Tuning a minibinder against a Lactobacillaceae GTP cyclohydrolase

The surface this binder covers on GTP cyclohydrolase from Lactobacillaceae has two neighbouring parts. One is an exposed β-strand edge, with an aspartate at one end and a histidine and a serine nearby. The other is a helix bearing two asparagines, followed by a loop with an isoleucine and a phenylalanine. The 69-residue binder lays its third strand along the edge and its first helix against the helix and loop. Nothing here is measured: all structures and outcomes are computed.

Target sequence: MFENNRNRFATYGVIAQIPGELIDQVWSIIDNNLQGIFPLGQTLAFQLTNHNGTISYDYIQDNDVVASFDTDFPSDPGYPDLLLAYDDGENQTILLPDEANNN

Starting binder: SLKIFYLEIEFKAYREGGKYVVELEIITETKGGIEINKQRARVSSKEIFKKHVENYMRQAEKKIKAFLN

The two are predicted to dock like this:
């Protein structure tokens, strides 16, 4: 799952809420920090936290933060608390939790 | 393809606030300019930490091989 040989997208909801650089960081973390280290299923969960003024991505597995990846991008209270990445076998998409719950 | 003229690799591993921390910073210079790639992972598991250290070392080795081309 999440091999970097498939099409990659972000929903309009994600694009509207966070800068493209932070979206790119999710893909970079998957490719450079998760592949080969963790078994990757269809859905990955990332908590966004303020770590000393910048965004950190907490990778969640079984309701636990198993690794945190720090960025240089400033935090903003308008950013979502959680992002999901979903791989349907053809396309890989970053989305908001309420977009996955079919609401 | 752009040839790498300069390669700097900084690797750090330490403990902080009850976590294991691993950092990798790679600086390359080509005709296209200077590129800086910085990664920092914080983990609480020794097993996950060892895997991250090994992964960062593989990334660094990949860059060294590219530099030698």
């Amino acid at each position: 799952m999440f091999e970097n040989n498939r099409n990659r997208f972000a929903t309009y909801g994600v694009i509207a809420q966070i800068p493209g650089e932070l979206i790119d960081q999710v893909w970079s973390i998957i490719d450079n920090n998760l592949q080969g280290i963790f078994p990757l299923g269809q859905t990955l969960a990332f908590q966004l936290t303020n770590h000393n003024g910048t965004i950190s991505y907490d990778y969640i597995q079984d309701n636990d933060v198993v690794a945190s990846f720090d960025t240089d991008f400033p935090s903003d209270p308008g950013y979502p608390d959680l992002l999901l990445a979903y791989d349907d076998g053809e396309n890989q998409t970053i989305l908001l939790p309420d977009e996955a719950n079919n609401n | 393809s752009l040839k790498i003229f300069y390669l700097e690799i900084e690797f750090k591993a330490y403990r902080e606030g009850g976590k294991y921390v691993v950092e990798l910073e790679i600086i390359t210079e080509t005709k296209g300019g200077i590129e800086i790639n910085k990664q920092r992972a914080r983990v609480s598991s020794k097993e996950i930490f060892k895997k991250h250290v090994e992964n960062y070392m593989r990334q660094a080795e990949k860059k060294i091989k590219a530099f030698l081309n």

Each mutant carries one binder edit and is compared with the current lead, which at first is the starting design.

1. R42→P. R42, on the binder's strand, lies against target H51, S68 and D70. It also makes a hydrogen bond to S56, a salt bridge to D70 and a backbone hydrogen bond with S68. Predicted affinity falls sharply, and the mutant cannot be placed reliably on the target. Proline has no backbone NH and fits poorly in a strand, so it probably disrupts the pairing as well as removing the arginine's contacts.

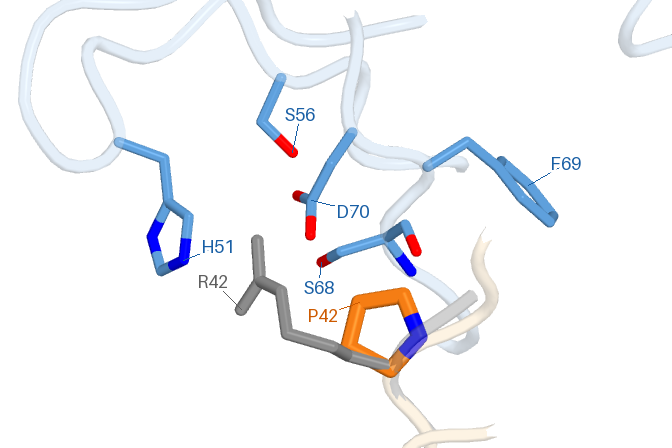
R42→P laid onto the earlier pose near target H51, S56, S68 and D70, with the old side chain gray, the new one orange and target residues blue. These views use one predicted model apiece and draw its polar contacts as dashes; a bond that most other predictions lack is treated as absent in the text.

2. R40→S. Two places along the same strand, R40 holds target D70 through a backbone hydrogen bond, side-chain packing and a salt bridge. The mutant ranks worse. Serine keeps just a hydrogen bond to D70, likely a poor substitute for a long, positive side chain beside a carboxylate.

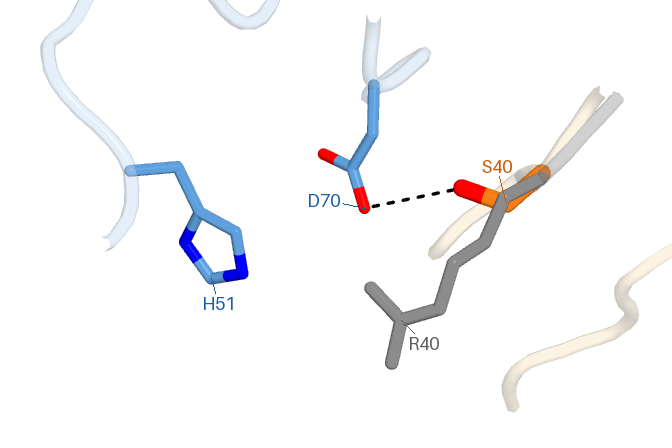
R40→S with target H51 and D70.

3. I48→Y. I48, in the binder's helix, rests against target F38. This edit is predicted to be harmful. Tyrosine still meets F38 and reaches target V66 too, but binder H52 loses its hydrogen bond to the backbone of target N33. The larger ring may gain its extra contact by nudging the helix out of position.

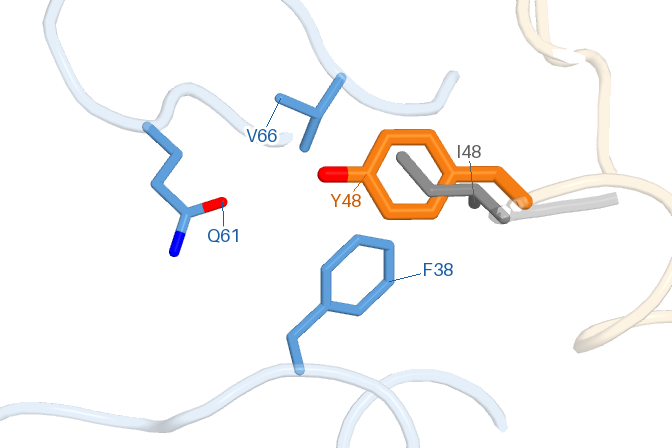
I48→Y with target F38, Q61 and V66.

4. Y56→F. Y56, further along the helix, leans on target N33 and hydrogen-bonds to it. The mutant is inferior by the score. Phenylalanine hardly reaches N33. Since the two side chains differ only by a hydroxyl, that group seems to be what ties the ring to the polar asparagine.

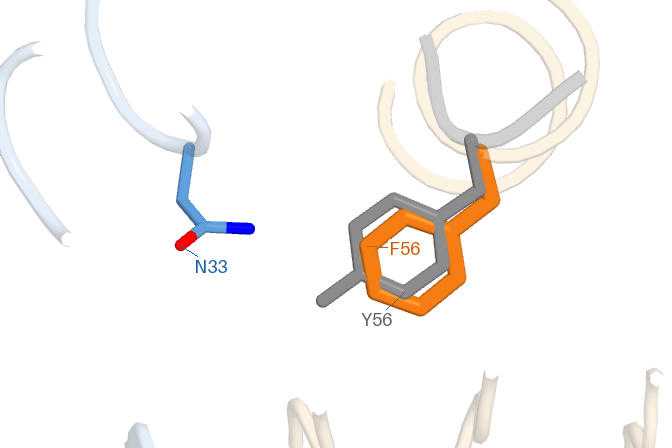
Y56→F with target N33.

5. R42→T. This again replaces the arginine that spans target H51, S56, S68 and D70. The mutant ranks far worse. Only the backbone hydrogen bond with S68 survives. Threonine suits a β-strand and preserves the pairing, which suggests that much of this position's value lies in the arginine side chain.

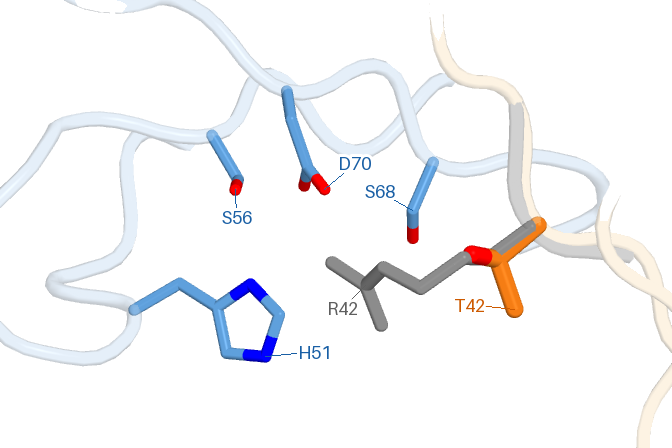
R42→T with target H51, S56, S68 and D70.

6. R40→K. The arginine replaced here is the one paired with target D70 by both backbone and side chain. The edit is predicted to be harmless, with no clear gain, so the current lead stays. Lysine reproduces the backbone bond, the packing and the salt bridge. Set beside serine, it suggests that length and positive charge matter more than the guanidinium group itself.

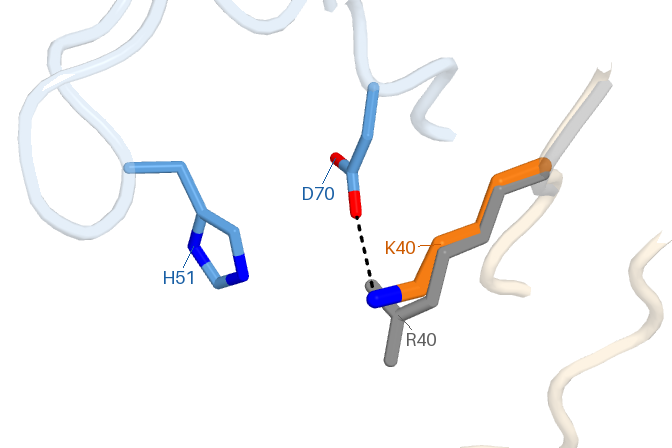
R40→K with target H51 and D70.

7. R42→I. Isoleucine takes the place of the arginine that bonds to target S56, S68 and D70. The result is far inferior by the score, and the modelling settles on no trustworthy complex. Isoleucine favors strands, but a branched hydrocarbon presumably has nothing to offer this polar patch.

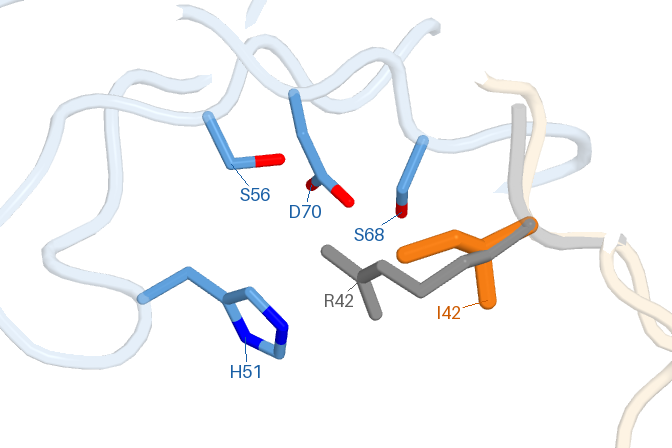
R42→I laid onto the earlier pose near target H51, S56, S68 and D70.

8. A41→V. A41 sits between the two strand arginines and touches target F69. Predicted affinity rises, and this mutant becomes the current lead. Valine has the same partner, F69. Its two extra methyl groups probably fill the space against the ring more snugly, and its preference for β-structure may steady the strand.

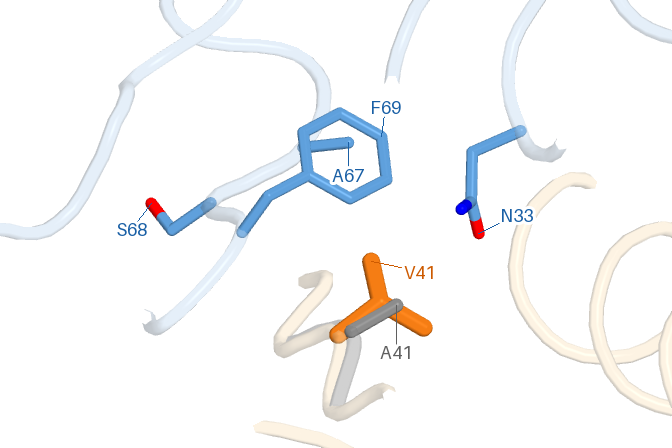
A41→V with target N33, A67, S68 and F69.

9. N55→D. N55, in the binder's helix, hydrogen-bonds to the backbone of target N32 and lies against I37. The edit is predicted to be very harmful. Aspartate keeps the I37 contact but loses the bond. A short side chain may hold its negative charge uncomfortably close to the target backbone, though the contacts alone do not account for so large a drop.

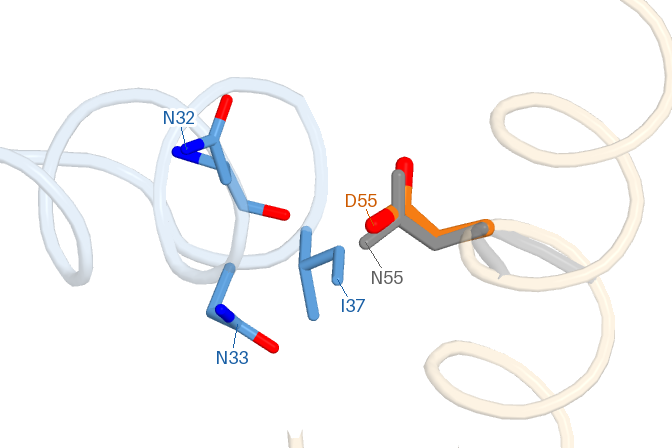
N55→D with target N32, N33 and I37.

10. Q39→I. Q39, on the binder's strand, makes a hydrogen bond to target N33. Predicted affinity falls. Isoleucine cannot make that bond and only grazes the asparagine. As at binder position 56, N33 appears to want a polar partner.

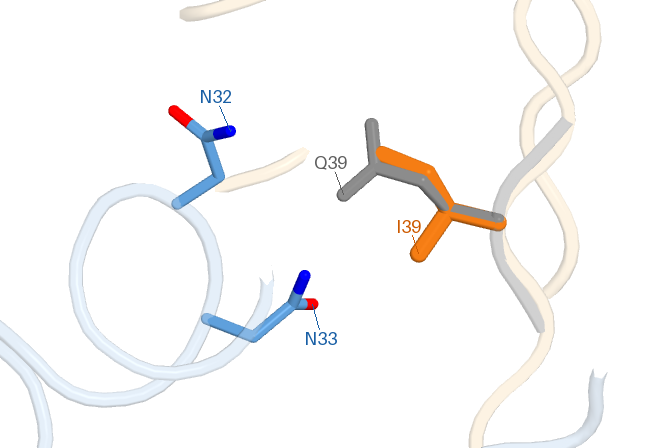
Q39→I with target N32 and N33.

11. V43→A. V43 follows the arginines on the strand and sits against target A67. The mutant ranks worse. Alanine gives up A67 and just brushes target V66, while binder S44 gains a hydrogen bond to the V66 backbone and binder I48 gains a contact with V66. These additions apparently do not repay the loss of valine's fit.

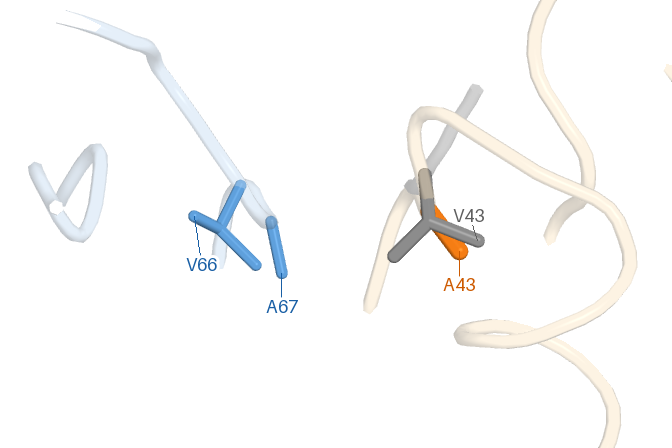
V43→A with target V66 and A67.

12. V41→H. The current lead's valine is in contact with target F69. Predicted affinity falls steeply, and no dependable binding arrangement emerges. That leaves no contacts to interpret, but a bulky, polar ring is plausibly too much for a spot that suits alanine and valine.

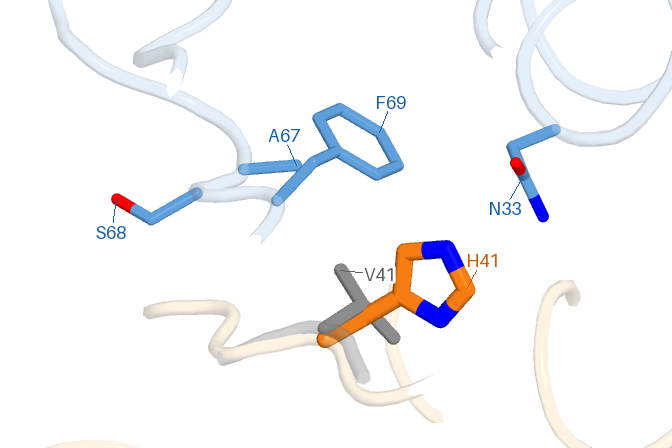
V41→H with target N33, A67, S68 and F69.

13. V43→E. This puts a charged residue in place of the valine touching target A67. The mutant is inferior by the score. Glutamate still touches A67, but a salt bridge that the current lead makes between binder K38 and target D72 disappears. Together with the alanine result, this suggests that the site prefers a nonpolar, strand-favoring side chain of valine's size.

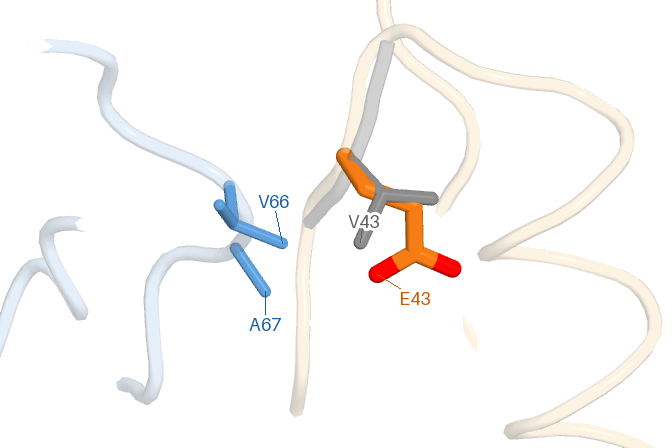
V43→E with target V66 and A67.

14. R42→Y. An aromatic residue replaces the arginine lying across target H51, S68 and D70 and bonded to S56. The edit is predicted to be strongly harmful. Tyrosine keeps the packing and the backbone bond with S68, and it hydrogen-bonds to H51 and D70. However, the S56 bond and the D70 salt bridge are gone, as is the bridge from binder K38 to target D72. Plentiful contacts seem unable to stand in for arginine's charge and reach.

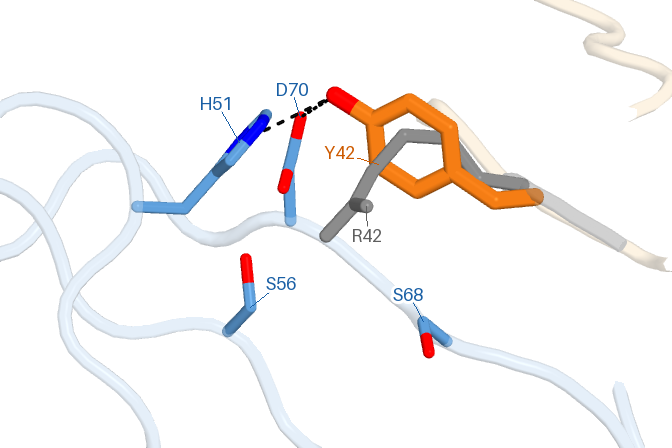
R42→Y with target H51, S56, S68 and D70.

15. H52→Y. H52, in the binder's helix, nestles among target I37, F38 and F69 and hydrogen-bonds to the backbone of N33. The mutant is superior by the score and becomes the current lead, carrying V41 with it. Tyrosine retains all those interactions and also presses against N33. The larger ring likely fills this hydrophobic cluster better while still offering a hydrogen-bond donor.

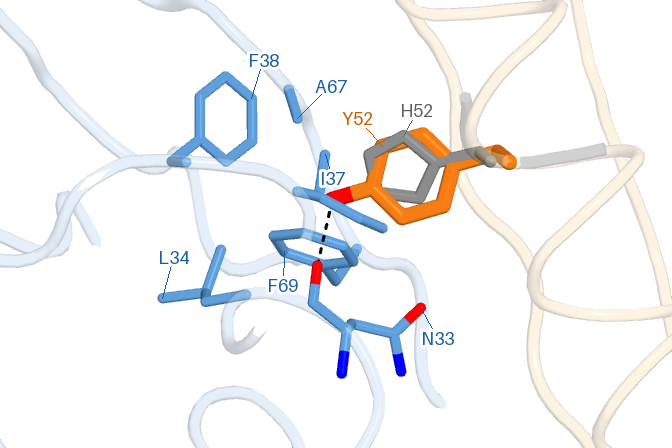
H52→Y with target N33, L34, I37, F38, A67 and F69.

16. V41→I. One carbon is added to the valine that contacts target F69. The mutant ranks much worse. Isoleucine touches both F69 and N33, and binder Y52 gains a contact with target A67. Meanwhile, binder Y56 loses its hydrogen bond and packing with N33, and the bridge from binder K38 to target D72 breaks. The site looks full with valine, so extra bulk probably displaces the neighbours.

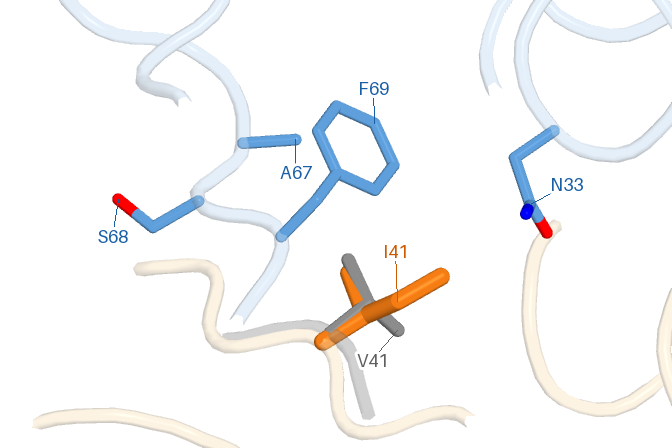
V41→I with target N33, A67, S68 and F69.

17. N55→T. In the current lead, N55 still bonds to the backbone of target N32 and touches I37. Predicted affinity is essentially unchanged, and the edit is not carried forward. Threonine keeps only the I37 contact. The hydrogen bond thus seems dispensable here, so its loss alone is unlikely to explain the aspartate result.

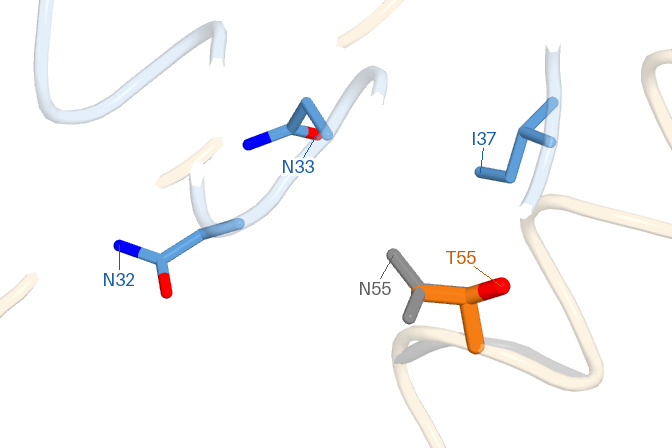
N55→T with target N32, N33 and I37.

18. N55→E. Glutamate replaces the same asparagine beside target N32 and I37. The mutant ranks about level with the current lead, which stays. Like aspartate and threonine, glutamate touches I37 without bonding to N32, so negative charge as such is tolerated in this design. The longer chain may let the carboxylate escape toward solvent. Aspartate was tried before H52→Y, though, so the backgrounds differ and the cause remains uncertain.

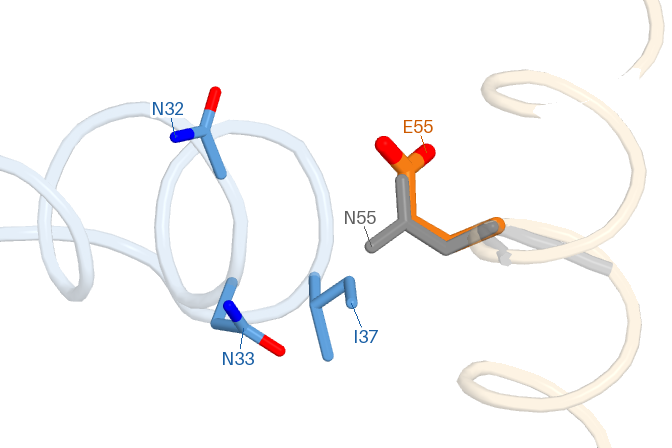
N55→E with target N32, N33 and I37.

19. R40→L. Leucine replaces the arginine that pairs with, lies against and salt-bridges target D70. Predicted affinity falls. The backbone bond and packing remain, but the salt bridge goes, and binder R42 no longer lies snugly against D70. With lysine tolerated and both serine and leucine worse, positive charge is the likeliest requirement.

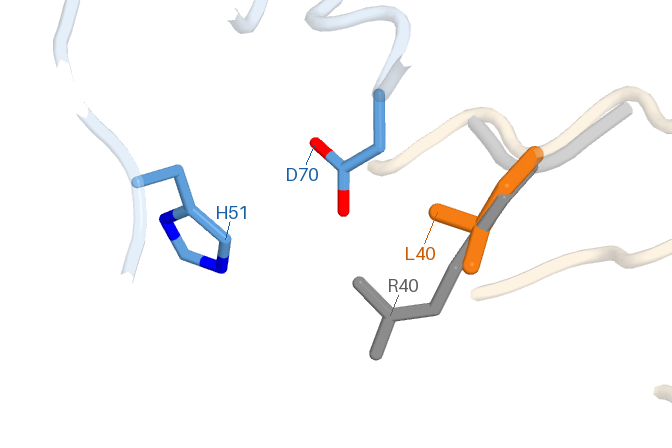
R40→L with target H51 and D70.

The best design overall is A41→V/H52→Y. It ranks far better than the start, and its interface is predicted with confidence.

Final binder: SLKIFYLEIEFKAYREGGKYVVELEIITETKGGIEINKQRVRVSSKEIFKKYVENYMRQAEKKIKAFLN

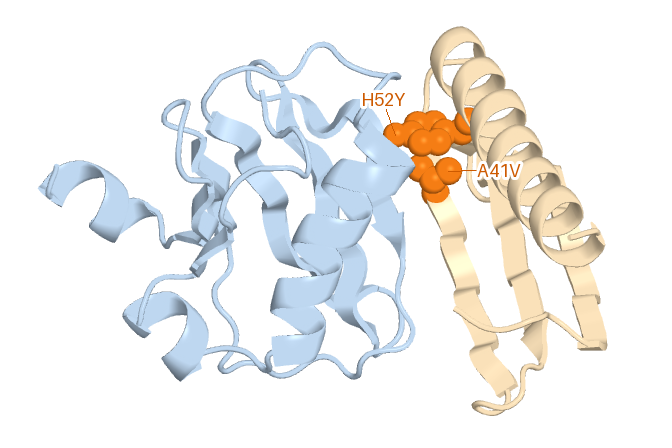
The final complex, with the target pale blue, the binder pale orange and the side chains that differ from the start shown as orange spheres.

Along the target's strand edge, the predictions favor backbone pairing with S68 and D70, backed by positive side chains. Binder position 42 is very sensitive and wants arginine, which reaches target H51, S56 and D70 together. Position 40 takes arginine or lysine, and binder K38 adds a modelled salt bridge to target D72. Valine is favored at binder position 41 against target F69, and at 43 against target A67.

On the binder's helix, the predictions favor tyrosine at 52, among target I37, F38 and F69, and isoleucine over tyrosine at 48. Target N33 is best served by hydrogen-bonding partners, here binder Q39 and Y56. Binder position 55 is more forgiving and accepts asparagine, threonine or glutamate.

The predictions argue against uncharged residues at binder positions 40 and 42, anything larger than valine at 41, alanine or glutamate at 43, loss of the polar groups at 39 and 56, and aspartate at 55. They favor modest gains in size that preserve the surrounding hydrogen bonds and salt bridges.